Mutating an Antibody Fv Against a Nitrogen Fixation Protein

The starting design was an antibody Fv modelled against a nitrogen fixation protein from Pseudomonadota, possibly a single domain of it. Residues are numbered sequentially along each chain; antibody residues are marked heavy or light, and all others belong to the target. Structures and effects on binding alike were computed, reflecting a prediction model's assessment of the interface rather than any measurement.

Target: MKIGVTSQNLRTITGHASKARSFLMYEWTAEQAVQSVEPLELSMEMSIHAWDKRGDHPLLALDYLITGPCGKSFINQMKQYGVRVRTTDETDPLLAVQQLVAAVVPWAANPVRGA

Starting design: VH: QVQLPESGPRLVKPSETLSLTCSVSGESISNALNLWTWIRQHPGKGLEWIGNIAASGSTNYSPSLKTRLTISIDTSKNQFYLRLNSATAADTAVYYCARFSYKPPTKDYPPELTSVWGQGTTVTVSS VL: DIVMTQSPLSLPVTPGEPASISCRSSQSLVPNDENTFLDWYLQKPGQSPQLLIYLVDNRASGVPDRFSGSGSGTYFTLKISRVEAEDVGVYYCMQYLKNLMTFGQGTKVEIK

Structure prediction before any mutation:
């Protein structure tokens, strides 16, 4: 399960996902839980707003995109590509990803106190 | 093939602890997508959920049994266990272990749930 | 606690005819992620339960297409388009929202 987080500063969750160029990237698997992977940086012409819709797009590899406030047109556009957009008031990217996983994977909702 | 044989004493005296083992074969008990579950069926009645345990060791218990109930997991033996303290005749039932597996959706795949059940073991609580 | 209520509790059927079983939950089963954690199980005489339908309307592997599920929120239905003799047994709905599982009381389907 591949999860992106809109983050223009690469530290907190930001909004304006259609114009955003910087994303924190995560993978969830049953074996490794949530793992941070290399962030995605888009060129200016590859923000969703600027994208000419020709060829492939790096954000289309995602299962989920977590973002601050964004427009409904962006949510609907990404849904057509199979990318599920979730908006949040949370500012911490990892916490937001963990909350998403808890909502999507029922048995993964357990407390974070591990050995 | 995944198999979940239940084992333990078939006769338990009132006030003693009902203890059962589910031995898992054909897959690892450590899979985070799996939920290891105890379910019972009283004579002539429907199915009753007892509780479950995730590979992490996190448990959920039926509210009606919670005060008497312990479910545990031993990943090195590929087993999980049921302990029900202070048994009464009302605990007489067929006990099943079951494995539920949930794959969350991806852009390429819809969500999928599967289950595997043991054959059940009858436990009688009688003096 | 979520209570699951099935109707009818006893369903005598004639082979070749349709059958319908309903299940109501005491509260909505719709989680934040669009999935509704509602399954249907069949326990044939002398056997362990087996999964028929998962997540409201998905047939489990090997389940014939005469079985279908539907519903949302608090009301769910299992339909058998043409009952066969091998379909006898007790049918259960089960919810598992937030890792707490609750079965309905069961519906006994038998040939009349």
């Amino acid at each position: 399960m591949k999860i992106g987080v809109t983050s223009q500063n690469l530290r907190t969750i930001t909004g304006h996902a259609s114009k955003a160029r910087s994303f924190l990237m995560y993978e969830w698997t049953a074996e490794q839980a949530v793992q941070s992977v290399e962030p995605l940086e888009l060129s200016m012409e590859m923000s969703i707003h600027a994208w000419d819709k020709r060829g492939d797009h790096p954000l289309l590899a995602l299962d989920y995109l977590i973002t601050g406030p964004c427009g409904k047109s962006f949510i609907n556009q990404m849904k057509q590509y199979g990318v599920r957009v979730r908006t949040t008031d949370e500012t911490d990217p990892l916490l937001a990803v963990q909350q998403l996983v808890a909502a999507v994977v029922p048995w993964a909702a357990n407390p974070v106190r591990g050995a | 093939q995944v198999q979940l044989p239940e084992s333990g004493p078939r006769l338990v005296k009132p006030s003693e602890t009902l203890s059962l083992t589910c031995s898992v074969s054909g897959e690892s008990i450590s899979n985070a997508l799996n939920l290891w579950t105890w379910i019972r069926q009283h004579p002539g009645k429907g199915l009753e959920w007892i509780g479950n345990i995730a590979a992490s060791g996190s448990t959920n218990y039926s509210p009606s049994l919670k005060t008497r109930l312990t479910i545990s997991i031993d990943t090195s033996k590929n087993q999980f266990y049921l302990r029900l303290n202070s048994a009464t005749a009302a605990d007489t039932a067929v006990y099943y272990c079951a494995r539920f597996s949930y794959k969350p959706p991806t852009k390429d795949y819809p969500p999928e749930l599967t289950s595997v059940w043991g054959q059940g073991t009858t436990v009688t609580v009688s003096s | 606690d979520i209570v699951m209520t099935q109707s009818p509790l006893s369903l005598p059927v004639t082979p070749g005819e349709p059958a319908s079983i309903s299940c109501r939950s005491s509260q909505s089963l719709v989680p934040n992620d669009e999935n509704t954690f509602l399954d249907w199980y069949l326990q044939k005489p002398g056997q362990s339960p087996q999964l028929l339908i998962y997540l409201v309307d998905n047939r489990a592997s090997g389940v014939p297409d005469r079985f279908s599920g539907s519903g949302s929120g608090t009301y769910f239905t299992l339909k058998i388009s043409r009952v066969e003799a091998e379909d006898v047994g007790v049918y259960y709905c089960m919810q598992y929202l937030k890792n707490l599982m609750t079965f309905g009381q069961g519906t006994k389907v038998e040939i009349k």

The Fv sat over the target loop containing V105, P106 and W107. Heavy L35, F100 and Y102 and light Y96 surrounded W107, while light F37 rested against P106. To one side, heavy A32 and L33 met A30. To the other, heavy K107 reached L60 and D63, and light D33 formed a salt bridge with R86.

Step 1. Heavy N34V, F100E and K107G were together predicted to impair binding. The variant could not be placed reliably on the target. Heavy N34 had only grazed W107, but the mutations also put a charge in place of the heavy F100 ring beside that tryptophan and removed the lysine side chain that hydrogen-bonded to the L60 backbone. Either could have been costly.

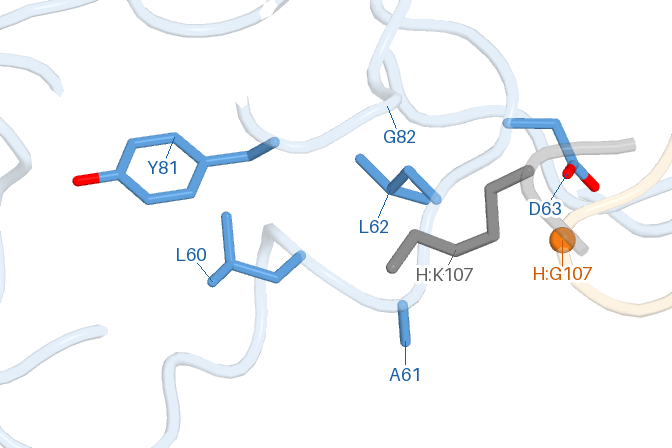
Heavy K107G near target L60, A61 and D63, with the old side chain gray, the new one orange and target residues blue. In every panel, a dashed line is a polar contact in that particular model; some don't hold up in repeat predictions, and the text doesn't count them.

Step 2. With heavy L33T, heavy Y102L and light F37Y, the design ranked lower. No dependable binding mode emerged. Heavy L33 had lain against W28 and A30, heavy Y102 along V105 to W107, and light F37 against P106. All were nonpolar contacts, but changing them together concealed which mattered.

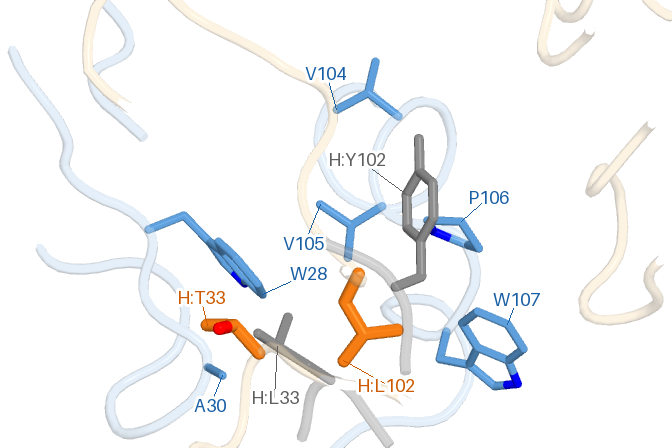
Heavy Y102L and L33T with target W28, A30, V105, P106 and W107.

Step 3. Heavy K107P alone was predicted to be deleterious. The pose again became uncertain. This CDR-H3 lysine had touched A61 and hydrogen-bonded to the L60 backbone, while its own backbone bonded to D63. Proline lacks both the long, amine-tipped side chain and a backbone NH, so it probably could not keep this attachment.

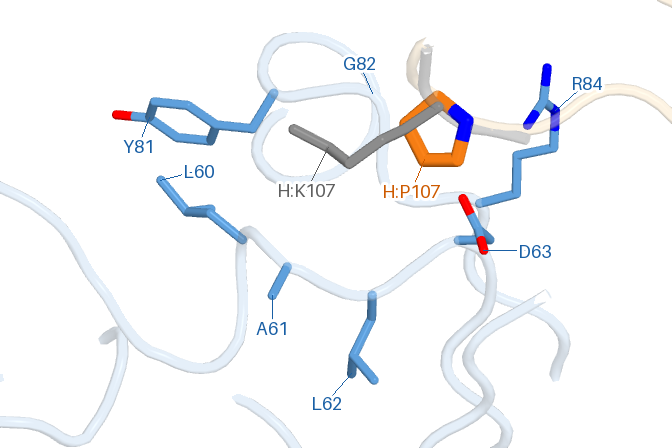
Heavy K107P, laid onto the earlier design's pose, near target L60, A61 and D63.

Step 4. The combination of heavy N34L, L35G and S56D was predicted to be neutral, and was not kept. Heavy position 34 remained at the fringe of W107. Glycine gave up most of the contact that heavy L35 had made with that ring, but light M101 now met it, and heavy D56 in CDR-H2 touched A109. These gains may have offset the loss.

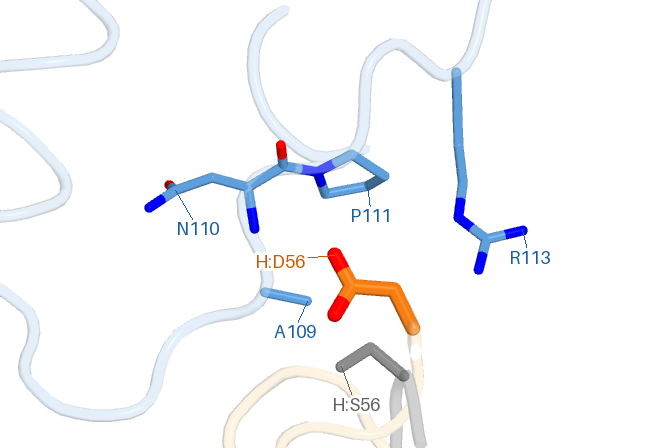
Heavy S56D beside target A109, N110, P111 and R113.

Step 5. For heavy L33P, heavy Y102N and light F37Y, the predicted effect was negative. The model found no convincing placement. Proline could have distorted CDR-H1 where the heavy L33 backbone bonded to W107, and asparagine offered little nonpolar surface to V105 and P106. Light F37Y had also appeared in step 2, but was never tested alone.

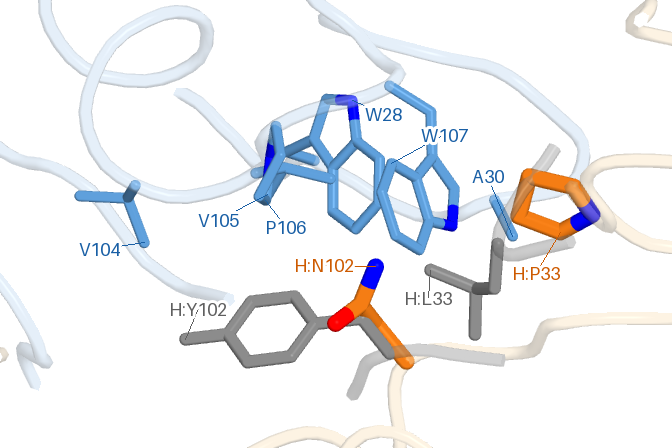
Heavy Y102N and L33P, laid onto the earlier design's pose, with target W28, A30 and V105 to W107.

Step 6. Heavy L35E, heavy Y102Q and light Y96F lowered predicted affinity. All the original residues had bordered W107, and the variant had no reliable pose. A carboxylate and an amide plausibly made poor neighbours for the largely nonpolar indole, although the lost hydroxyl of light Y96 could also have contributed.

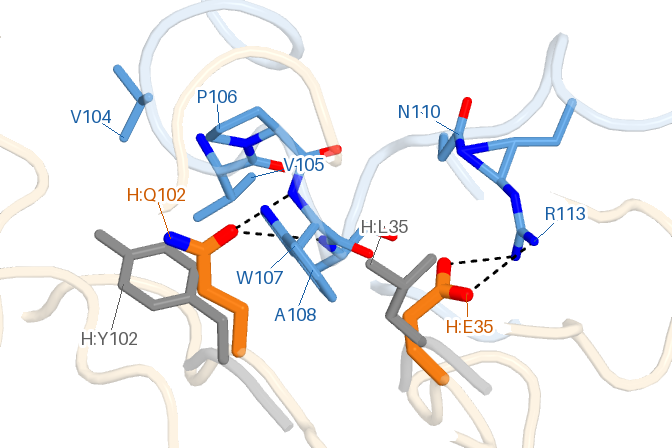
Heavy Y102Q and L35E around target V105, P106 and W107.

Step 7. Heavy A32L with light F37W was predicted to improve binding, and the pair entered the working design. In CDR-H1, alanine had met only A30; leucine also reached W28 and A33, and its backbone hydrogen-bonded to that of A30. In CDR-L1, tryptophan kept the contact with P106 and extended to W107. Both larger side chains appeared to cover more nonpolar surface, though their shares of the gain were not separated.

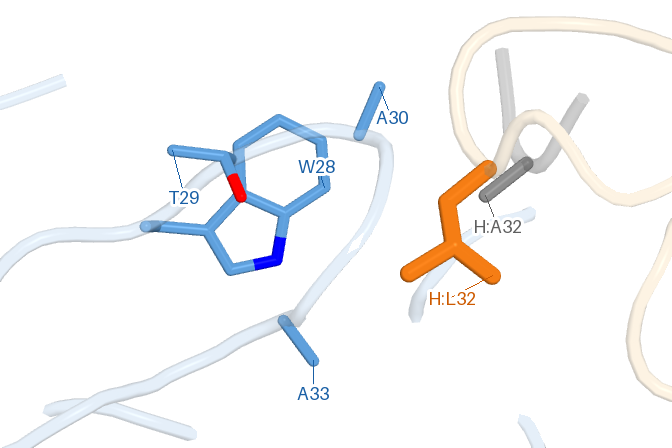
Heavy A32L with target W28, T29, A30 and A33.

Step 8. Adding heavy F100L, heavy P105A and light N35Y was predicted to be beneficial, and all were carried forward. Heavy F100 had by then only skimmed W107, whereas leucine sat against it. Heavy P105 had leaned on R84; alanine instead made a backbone hydrogen bond to Y64, perhaps using the NH that proline lacks. Light Y35 brushed R84, where asparagine had made no steady contact. Elsewhere, heavy A54 met W107 and light E34 paired with R84, while heavy P104 left M1. The gain belonged to the set as a whole.

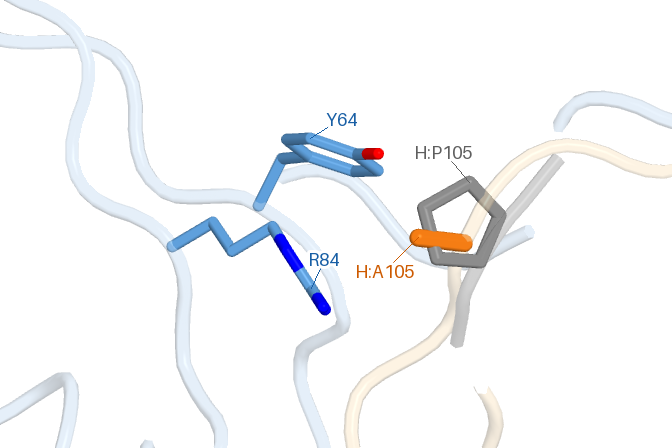
Heavy P105A with target Y64 and R84.

Step 9. Heavy K107S and L113D were predicted to impair binding severely. No trustworthy pose remained. Serine was probably too short to span L60 and G82 as lysine had, consistent with the earlier glycine and proline variants. However, aspartate also introduced a charge where heavy L113 had grazed W107.

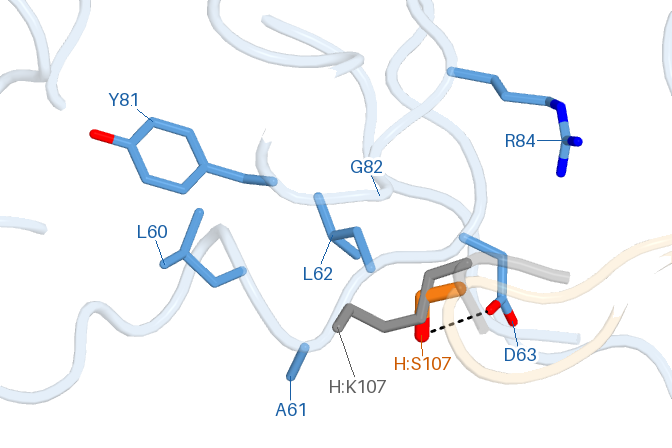
Heavy K107S near target L60, D63, Y81 and G82.

Step 10. The variant with heavy S58L, heavy Y109R and light Y96W ranked far lower. Heavy L58 made a new contact with W107, as did light N99, while heavy position 109 had no steady partner before or after. Light W96 kept W107 but lost the tyrosine's contact with P106. Light W37 also left P106, heavy L100 left W107, and the heavy T106 backbone lost its bond to R84. Extra bulk around W107 may have displaced better-fitting neighbours.

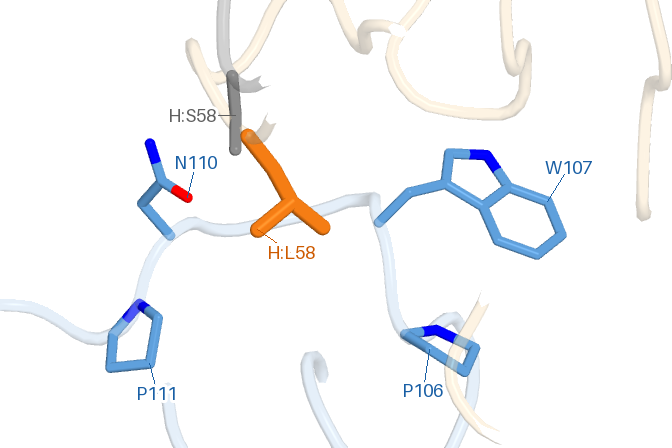
Heavy S58L with target P106, W107, N110 and P111.

Step 11. With heavy L35I and L113V, predicted affinity fell sharply. Isoleucine still met W107, but valine lost the faint contact of heavy L113. Heavy A54 left W107, heavy P104 traded V104 for M1, and the heavy T106 bond to R84 disappeared, although light N99 gained a bond to the P106 backbone. Branching near the backbone may have shifted the loops, but the contacts did not fully explain so large a drop.

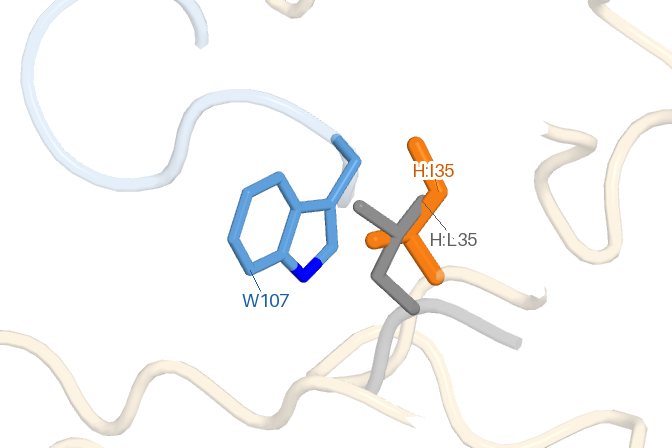
Heavy L35I beside target W107.

Step 12. Heavy P104I and light N32M had a strongly negative predicted effect. Locally, both looked favorable: isoleucine exchanged V104 for M1 and W28 while keeping V105, and methionine settled against A103 and P106, which asparagine had only brushed. Light D33 also gained Y64. Yet heavy T106 lost both its contact with D63 and its bond to R84, suggesting that CDR-H3 had shifted, possibly for want of the rigid proline.

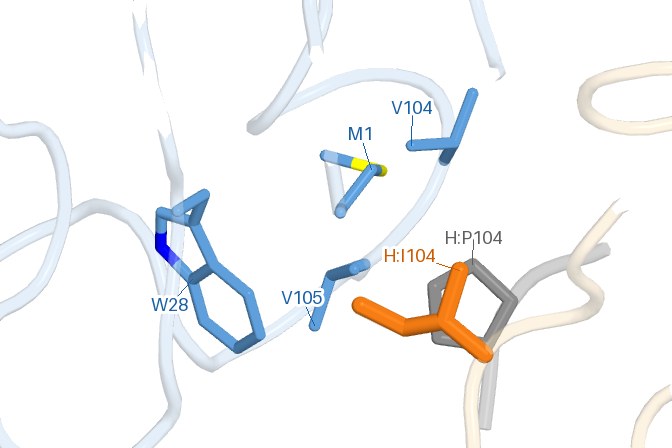
Heavy P104I with target M1, W28, V104 and V105.

Step 13. Heavy Y102L, on its own, raised predicted affinity and joined the working design. Leucine kept W107 but gave up the tyrosine's contact with V105. Heavy P104 gained M1, heavy A105 gained R84, and light Y35 met V104. Meanwhile, light W37 left W107, and the salt bridges from light D33 to R86 and light E34 to R84 were lost. The smaller side chain may have let the loops settle better. The same mutation had ranked lower in step 2, so its companions there, or the earlier background, were probably responsible.

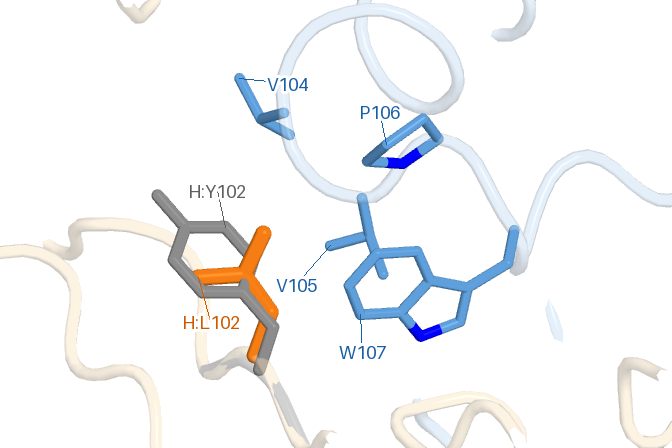
Heavy Y102L with target V104, V105, P106 and W107.

Step 14. Heavy L33Y left the ranking essentially unchanged and was not adopted. Tyrosine preserved the contacts with W28 and A30 and the backbone bond to W107, losing only V105. The site apparently accepted either a large aliphatic or an aromatic side chain.

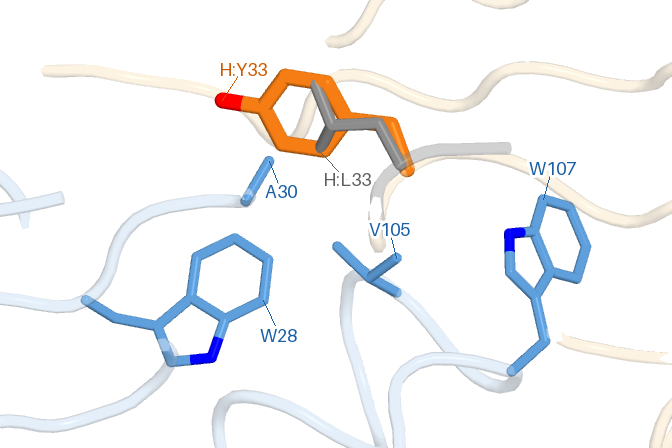
Heavy L33Y with target W28, A30, V105 and W107.

Step 15. Heavy S56L, heavy L102M and light Y35P were predicted to be highly deleterious. Heavy position 56 stayed peripheral, near N110, and methionine met W107 as leucine had. Proline lost the contact of light Y35 with V104, and light N99 no longer rested against P106, although light W37 regained W107. A reshaped CDR-L1 was a plausible cause, but was not isolated.

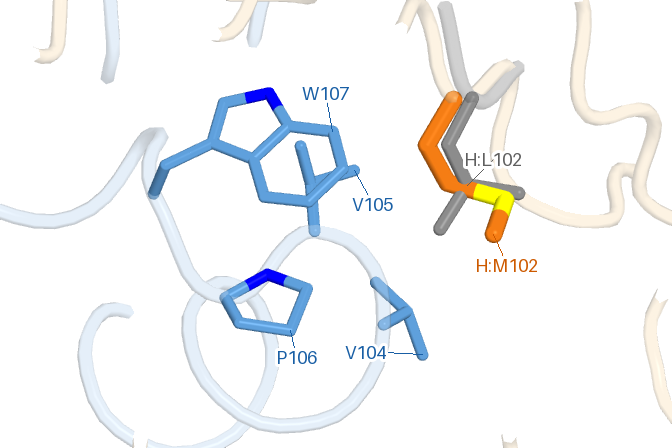
Heavy L102M with target V104, V105, P106 and W107.

The best design was that of step 13, carrying heavy A32L, F100L, P105A and Y102L with light N35Y and F37W. It ranked far above the start, and its interface was predicted with confidence.

Final design: VH: QVQLPESGPRLVKPSETLSLTCSVSGESISNLLNLWTWIRQHPGKGLEWIGNIAASGSTNYSPSLKTRLTISIDTSKNQFYLRLNSATAADTAVYYCARLSLKPATKDYPPELTSVWGQGTTVTVSS VL: DIVMTQSPLSLPVTPGEPASISCRSSQSLVPNDEYTWLDWYLQKPGQSPQLLIYLVDNRASGVPDRFSGSGSGTYFTLKISRVEAEDVGVYYCMQYLKNLMTFGQGTKVEIK

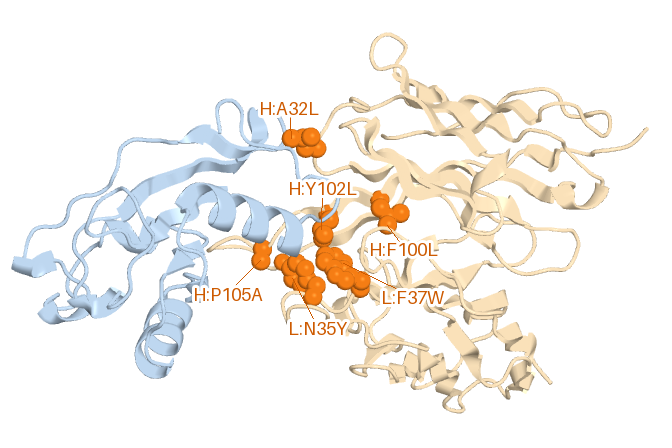
The final complex, with the target pale blue, the binder pale orange and side chains that differ from the start as orange spheres.

For this target, the predictions favored a close-fitting, largely nonpolar pocket around W107, built from heavy L35, A54, L100 and L102 and light Y96. They favored aromatics at light 35 and 37 against V104 and P106, and large nonpolar side chains at heavy 32 and 33 against W28 and A30. In CDR-H3, they favored proline at heavy 104, backbone bonds from heavy A105 and T106 to Y64 and R84, and lysine at heavy 107 reaching toward L60, Y81 and G82. Light E34 supplied an acidic partner for R86, and light N99 a bond to the P106 backbone.

The predictions disfavored replacing heavy K107 with a short or cyclic residue. They also disfavored variants that put charges or further bulk around W107, introduced proline at heavy 33 or light 35, or replaced heavy L113, although these changes were tested only in combination. Added contacts did not by themselves raise predicted affinity when the existing ones were disturbed.